Target, a bacterial YdhG-like domain-containing protein: MAFQKASQESGPLAVRHFLDKLEHPLKQEIEVVRALILAAKPELNEHIKWNAPSFCLQQEDRITFNLKSRDSIRLIFHRGAKAKAPLGKGYLIEDASGLLDWAAPDRAIATFTGMADVEAKKAALADVVKAWLAKAGEES

Starting minibinder: SAADEAFDREMMKKALEIRKALESGKGVNYPEFDHNVFMMQQFVSGGKELKRLLKELAKMVREKMAQ

Here is the predicted structure of the unmutated complex.
Amino acid sequence: MAFQKASQESGPLAVRHFLDKLEHPLKQEIEVVRALILAAKPELNEHIKWNAPSFCLQQEDRITFNLKSRDSIRLIFHRGAKAKAPLGKGYLIEDASGLLDWAAPDRAIATFTGMADVEAKKAALADVVKAWLAKAGEES
Amino acid sequence: SAADEAFDREMMKKALEIRKALESGKGVNYPEFDHNVFMMQQFVSGGKELKRLLKELAKMVREKMAQ
Repeated sequence: MAFQKASQESGPLAVRHFLDKLEHPLKQEIEVVRALILAAKPELNEHIKWNAPSFCLQQEDRITFNLKSRDSIRLIFHRGAKAKAPLGKGYLIEDASGLLDWAAPDRAIATFTGMADVEAKKAALADVVKAWLAKAGEES
Repeated sequence: SAADEAFDREMMKKALEIRKALESGKGVNYPEFDHNVFMMQQFVSGGKELKRLLKELAKMVREKMAQ
């Protein structure tokens, strides 16, 4: 009885609960993007952070939805709160498709504006997710 | 909205705490502050003062990390 409710609900169930209650014009697109991320790296854990679905690997958040806009969905690619020192001057990964808008060498944003946009970008998203997760936990 | 305003108030409080820690220079976890300021920038709704403060904090933290 002493533990908070968060300790009683698994991360995936918390995400499911959040999504079931979500009132967002792009809710269907959010579900598809979530499924694409999990398909690209099934080892990801998911939970709610920053009032949004967030995907973590090795106990660090790596990809977090930003659902503040009603006209688009953003994915924030990052290294989590316990990130080590910067990796130097280069961008963390090569993004051949141009999916990412880079905020820093180790932080980037992907944006989706509707289902057609998700479909056009889904192969690039899968590639970026795999590449990001391979690099985000490395230290220099 | 009222929820957005409440979130922004909480973020302002946290941003001021970060600034105070940076000014003191003691016990600062620069990578953690850099991450948290970046994430706050993604989620704040619209207060001009808050956005300006977060931009300045991001700059301060990155400058320290580059030293």

Every structure and binding outcome here comes from prediction, not measurement.

## Round 1: positions 38 and 42

The mutations p.Phe38Leu + p.Gln42Gly both fall in the binder's second helix. Phe38 rests against the target's Ile76, Ala103 and Arg107, while Gln42 touches Ile76 and makes a backbone hydrogen bond with Asn66. Predicted binding by the variant trails far behind that of the starting design.

No reliable bound arrangement emerges. Leucine lacks the broad face of an aromatic ring, and glycine removes a side chain while weakening helices, so either could be responsible.

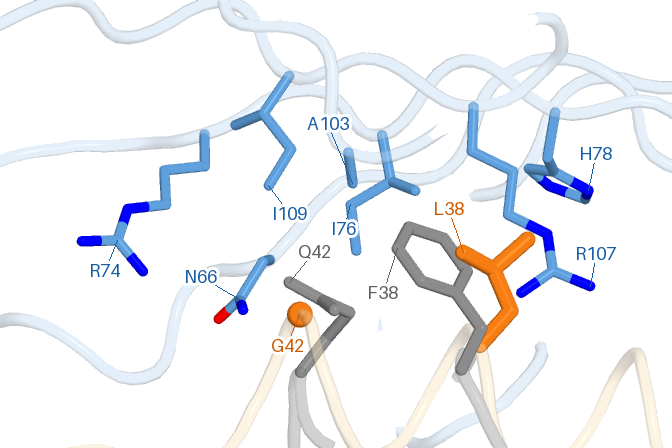
The p.Phe38Leu + p.Gln42Gly sites near target Asn66, Ile76, Ala103 and Arg107, with old side chains gray, new ones orange and target residues blue. Here and below, any dashes link polar atoms that lie close in one sampled model; the text counts only contacts that most of the models share.

## Round 2: positions 38 and 43

In p.Phe38Ile + p.Phe43Glu, the ring at 38 is replaced along with Phe43, which lies against the target's Trp50, Phe65, Asn66 and Ile76. As far as predicted binding goes, the pair is highly detrimental.

Again the binder cannot be placed with confidence. Glutamate would bring a charge onto a largely nonpolar patch, and isoleucine may be a poor substitute for a flat ring.

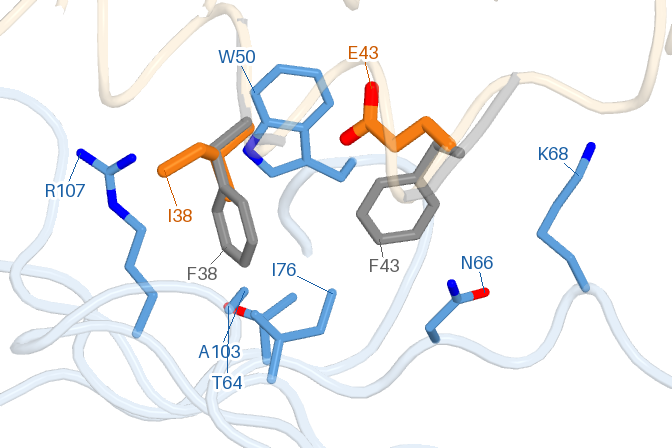
The p.Phe38Ile + p.Phe43Glu variant laid onto the earlier pose, near target Trp50, Asn66, Ile76 and Arg107.

## Round 3: positions 38 and 43

With p.Phe38Leu + p.Phe43Leu, both rings that contact target Ile76 give way to smaller hydrophobic side chains. The variant is expected to bind more weakly than the starting design.

Leu38 reaches only Arg107, and Leu43 keeps Trp50, Asn66 and Ile76 but misses Phe65. Binder Asp34 loses its salt bridge to Arg107, and binder Ser45 its hydrogen bond to Lys68. Despite new packing elsewhere, hydrophobicity alone appears insufficient; size and shape probably matter too.

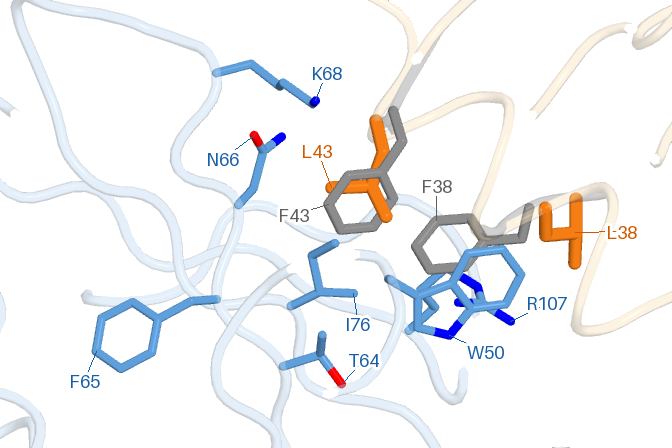
The p.Phe38Leu + p.Phe43Leu sites beside target Trp50, Phe65, Asn66, Ile76 and Arg107.

## Round 4: positions 34 and 65

The pair p.Asp34Pro + p.Met65Phe changes the second-helix aspartate that bridges to target Arg107 and a third-helix methionine with no lasting target contact. Following these mutations, the binder is predicted to bind much less tightly.

Pro34 only grazes Arg107, and the binder's Phe65 stays off the interface. Binder His35 slides from target His78 and Gly80 toward Ala81, Lys82 and Ala83. Proline, which cannot donate a backbone hydrogen bond, may distort the helix besides removing the charge.

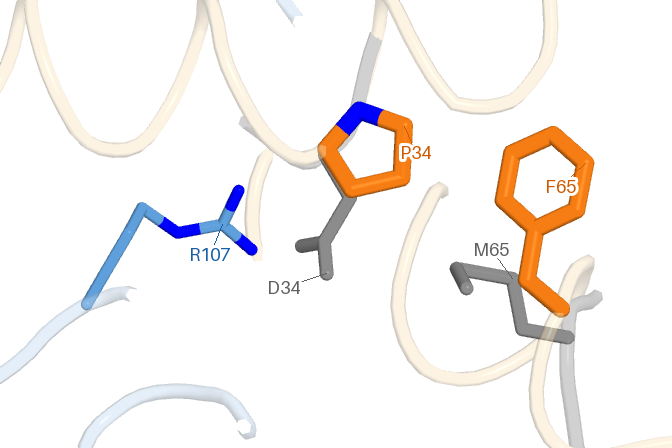
The p.Asp34Pro + p.Met65Phe variant with target Arg107, the old binder laid onto the new pose.

## Round 5: positions 38 and 62

Here p.Phe38Leu + p.Arg62Ser replaces the ring against target Ile76, Ala103 and Arg107, and a third-helix arginine close to the like charge of Arg107. The combination is a large loss for predicted binding.

The model finds no dependable placement. Any relief of charge repulsion seems unable to make up for the missing ring, although Ser62 may carry a cost of its own.

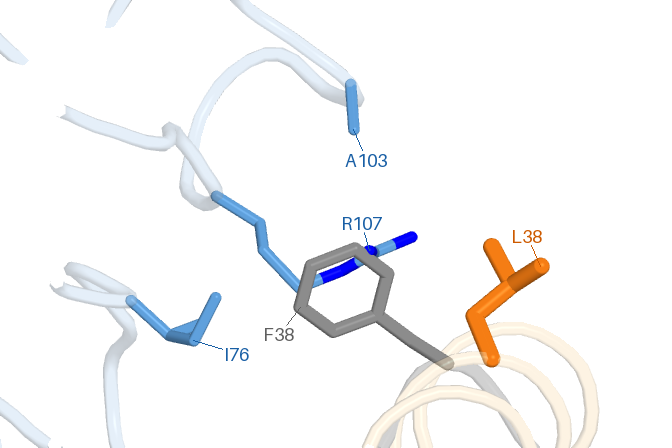
The p.Phe38Leu site with target Ile76, Ala103 and Arg107.

## Round 6: positions 31 and 34

The binder is altered by p.Pro31Ala + p.Asp34Leu. Second-helix Pro31 brushes the target's Ala83 and Lys84, and Asp34 pairs with Arg107. The modelled grip is tightened, and this variant becomes the best design so far.

Ala31 still only skims Ala83, while Leu34 packs against Arg107, whose long side chain offers nonpolar surface as well as charge. The salt bridge is thus dispensable here. Alanine may also steady the helix, but the two contributions cannot be separated.

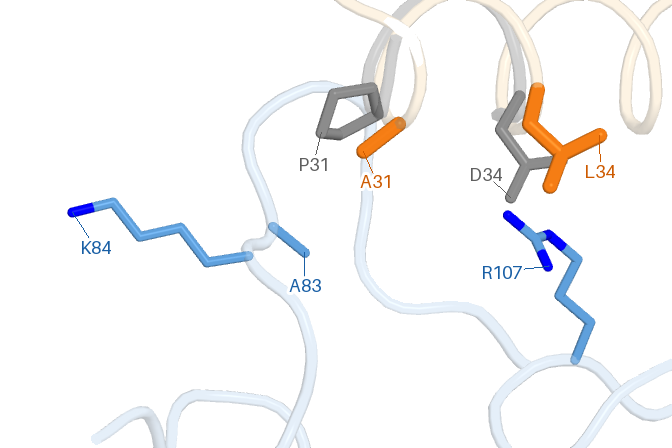
The p.Pro31Ala + p.Asp34Leu sites beside target Ala83, Lys84 and Arg107.

## Round 7: positions 7 and 35

In p.Phe7Met + p.His35Tyr, the residues replaced are first-helix Phe7, which touches target Trp50, and second-helix His35, which lies along His78, Gly80 and Ala81. Predicted binding surpasses that of the best design so far, and both mutations are carried forward.

Met7 reaches Asn51 as well as Trp50, and Tyr35 keeps the histidine's packing partners. Binder Ala3 gains a backbone hydrogen bond with Asn51, while Leu34 eases away from Arg107. A flexible methionine and a larger ring may each fit the target's loops better.

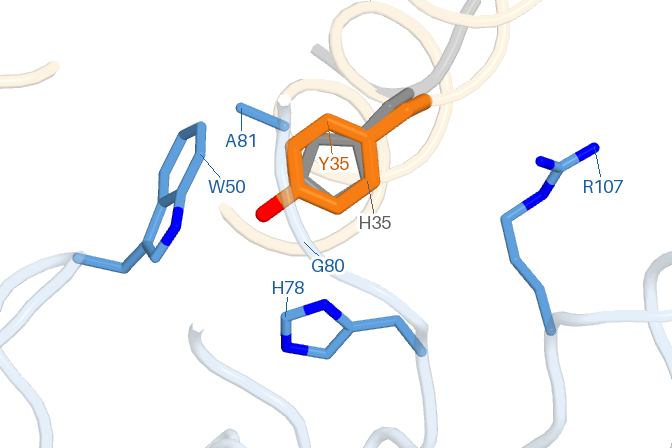
The p.His35Tyr site with target Trp50, His78, Gly80 and Ala81.

## Round 8: positions 34 and 47

The mutations p.Leu34Asp + p.Gly47Asp affect a leucine now only just in reach of target Arg107 and a loop glycine with no stable contact. For predicted binding they are beneficial, and the variant becomes the best design so far.

Asp34 restores the salt bridge, whereas Asp47 finds no steady partner. Binder Tyr35 now hydrogen-bonds to Trp50 and Ala31 settles onto Ala83, though some contacts, including the Ala3 hydrogen bond, disappear. The ion pair plausibly offers more than a loosely placed leucine, but Asp47 could help indirectly.

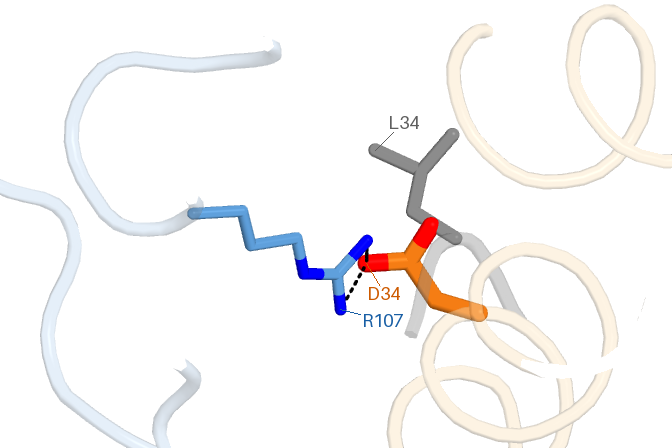
The p.Leu34Asp site facing target Arg107.

## Round 9: positions 31 and 43

With p.Ala31Leu + p.Phe43Ser, the binder changes the alanine against target Ala83 and the ring now touching Trp50, Asn66, Lys68 and Ile76. The variant is expected to bind far more weakly than the best design so far.

Leu31 meets Lys84 instead, and Ser43 retains only Trp50. The hydrogen bonds from binder Tyr35 and Ser45 are lost, although Gln42 gains one to target Arg74. Serine probably leaves much of the ring's space unfilled.

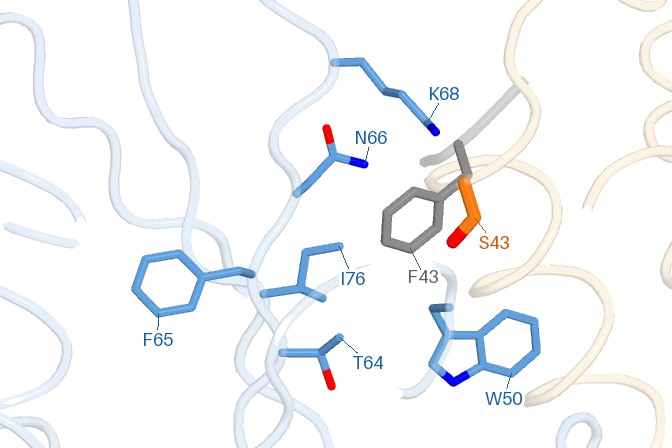
The p.Phe43Ser site with target Trp50, Asn66, Lys68 and Ile76.

## Round 10: positions 31 and 42

The pair p.Ala31Leu + p.Gln42Val replaces the residue on target Ala83 and the glutamine that engages Asn66 and Ile76. Afterward, the binder is predicted to hold the target much less tightly.

The binder shifts, and neither new residue keeps a stable contact. Its Met7 and Glu10 leave target Phe3, and Tyr35 loses its bond to Trp50. Valine, short and branched near the backbone, may suit this helical site poorly, but Leu31 is also suspect, having featured in the previous loss.

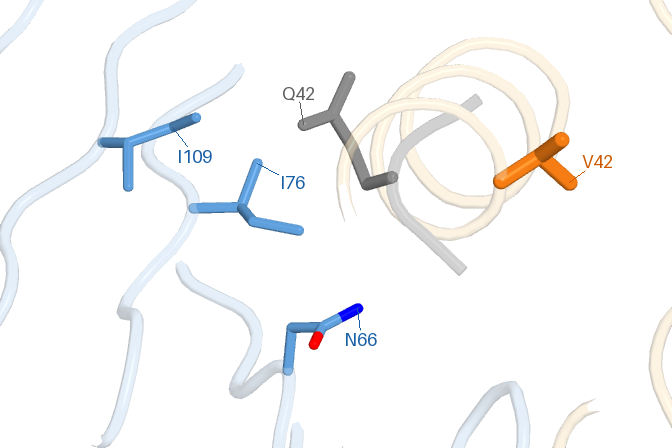
The p.Gln42Val site beside target Asn66, Ile76 and Ile109.

## Round 11: positions 13 and 39

In p.Lys13Gly + p.Met39His, first-helix Lys13 has no persistent target contact, while second-helix Met39 nestles among the target's Trp50, Thr64, Ile76 and His78. The change is a large loss for computed binding.

His39 keeps Trp50 and His78 but gives up Thr64 and Ile76, and binder Met7 leaves Phe3. A rigid, polar ring probably cannot follow methionine into this space, and Gly13 may weaken the first helix.

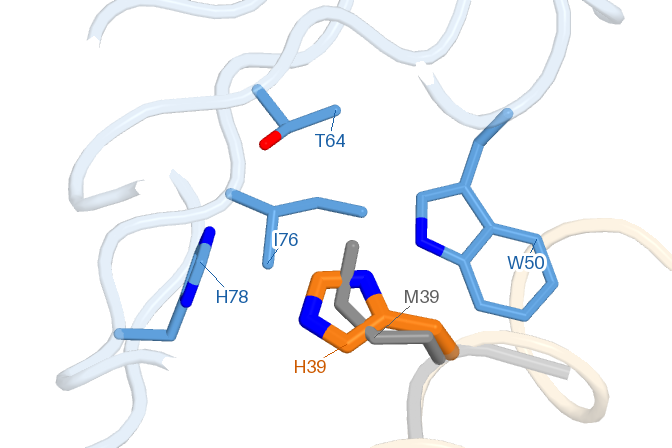
The p.Met39His site among target Trp50, Thr64, Ile76 and His78.

## Round 12: positions 7 and 14

The first helix is altered by p.Met7Glu + p.Lys14Ile. Met7 touches target Phe3, Trp50 and Asn51, while Lys14 has no regular partner. The modelled grip stays about as it was, and the variant is not adopted.

Glu7 hydrogen-bonds to Asn51 and forms a salt bridge with Lys68, while Ile14 covers Phe3. These contacts seem to compensate for the lost methionine packing.

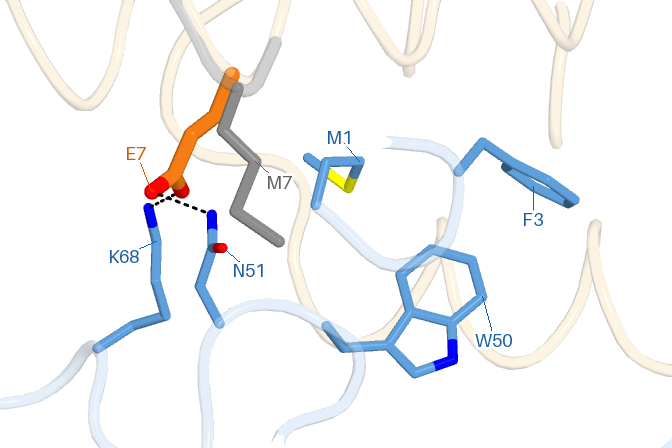
The p.Met7Glu site with target Phe3, Trp50, Asn51 and Lys68.

## Round 13: positions 34 and 45

The mutations p.Asp34Gln + p.Ser45Arg change the aspartate paired with target Arg107 and the loop serine hydrogen-bonded to Lys68. Predicted binding falls short of that of the best design so far.

Gln34 packs against Arg107 and hydrogen-bonds to it, but lacks a charge. Arg45 lies against Lys68, which loses its salt bridge with binder Asp4, and Met7 and Glu10 leave Phe3. A positive charge beside Lys68 and weaker pairing with Arg107 may together outweigh the contacts gained elsewhere.

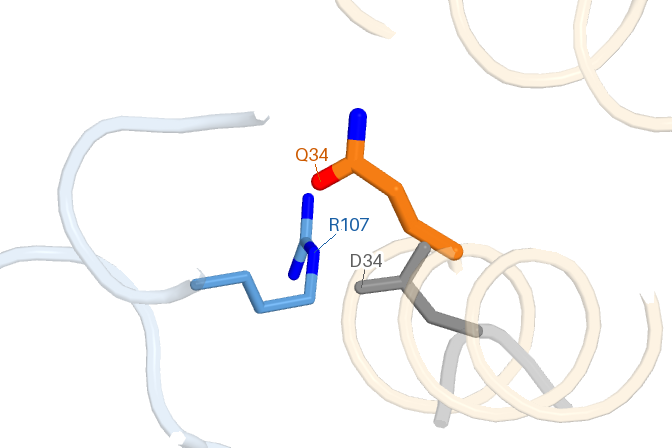
The p.Asp34Gln site facing target Arg107.

## Round 14: positions 34 and 43

With p.Asp34Glu + p.Phe43Met, the binder changes its partner for target Arg107 and its ring against Trp50, Asn66, Lys68 and Ile76. For predicted binding the pair is roughly neutral, and it is not carried forward.

Glu34 keeps the salt bridge and adds packing on Arg107. Met43 holds Trp50 and Asn66, though binder Ser45 loses its hydrogen bond. Methionine may be an adequate stand-in for the ring, or glutamate may be offsetting a loss.

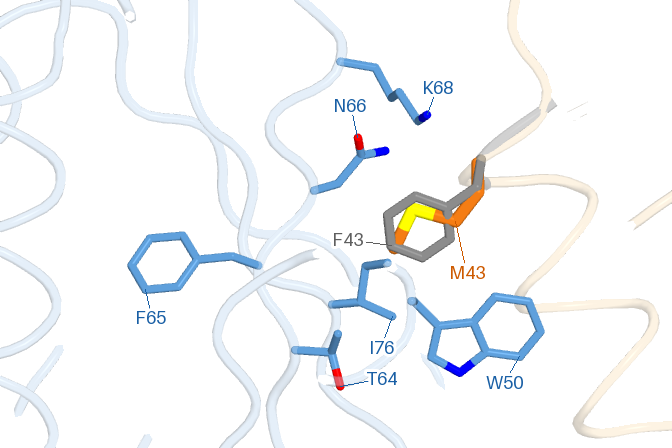
The p.Phe43Met site with target Trp50, Asn66, Lys68 and Ile76.

## Round 15: positions 34 and 38

In p.Asp34Val + p.Phe38Leu, both original residues meet target Arg107, and Phe38 also covers Ile76 and Ala103. The variant is expected to bind far more weakly than the best design so far.

Val34 makes no lasting contact, and Leu38 reaches only Arg107. Every variant lacking Phe38 has fared worse, which suggests that the ring matters, although it is never changed alone.

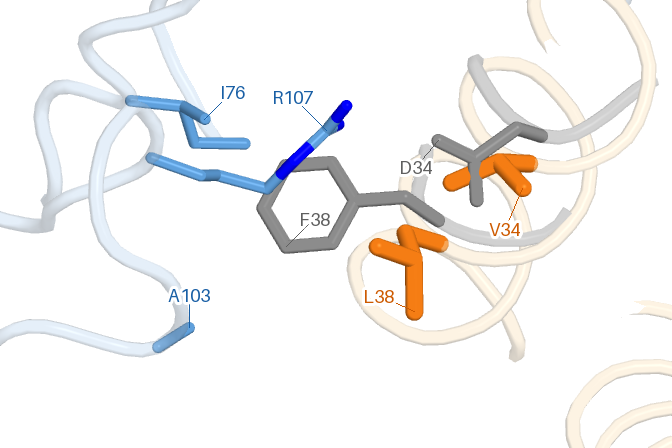
The p.Asp34Val + p.Phe38Leu sites with target Ile76, Ala103 and Arg107.

## Round 16: positions 11 and 39

The pair p.Met11Tyr + p.Met39Ile replaces a first-helix methionine on target Phe3 and the methionine among Trp50, Thr64, Ile76 and His78. Following these mutations, predicted binding is much less tight.

Tyr11 merely brushes Trp50, and Ile39 keeps Trp50 alone. Binder Tyr35 gains a hydrogen bond to His78, but packing on Phe3 and Ala83 is lost. Isoleucine probably lacks methionine's reach, and tyrosine may disturb the seating of the first helix.

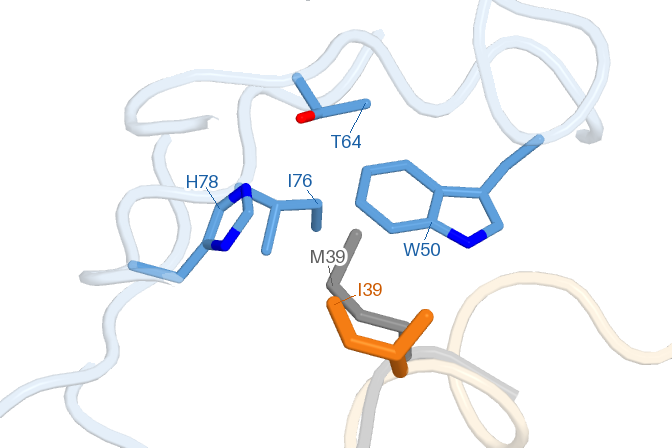
The p.Met39Ile site among target Trp50, Thr64, Ile76 and His78.

## The resulting design

The best design overall comes from round 8 and carries p.Phe7Met + p.Pro31Ala + p.His35Tyr + p.Gly47Asp, with Asp34 restored. Its interface is confidently modelled, and it is predicted to bind far better than the starting design.

Final sequence: SAADEAMDREMMKKALEIRKALESGKGVNYAEFDYNVFMMQQFVSGDKELKRLLKELAKMVREKMAQ

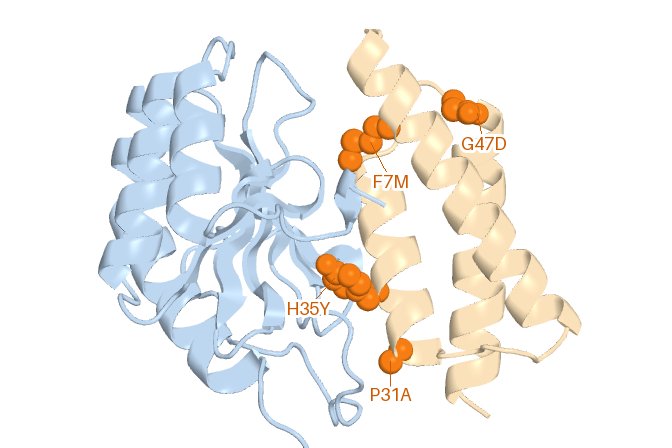
The final complex, with the target pale blue, the binder pale orange and side chains that differ from the start as orange spheres.

## What the target asks of a binder

The predictions favor a second helix that covers the target's Trp50 and Ile76 with large nonpolar side chains: phenylalanine at binder position 38, a long, flexible methionine at 39, and phenylalanine or perhaps methionine at 43. Gln42 adds contact with Asn66 and Ile76. Alongside this core, the favored design has a small alanine at 31 against Ala83 and tyrosine at 35, spanning Trp50 and the His78 to Ala81 loop.

At the edges, an acidic residue at binder position 34 suits target Arg107, though leucine can be tolerated, while Asp4 and Ser45 complement Lys68. The first helix covers target Phe3 and accepts methionine or, alongside Ile14, glutamate at position 7.

Because the mutations come in pairs, individual blame remains uncertain. Still, the predictions argue against shrinking the ring at 38, placing small or charged residues at 43, putting histidine or isoleucine at 39, enlarging 31 to leucine, using valine at 34 or 42, introducing glycine or proline into the helices, and bringing positive charge next to Lys68.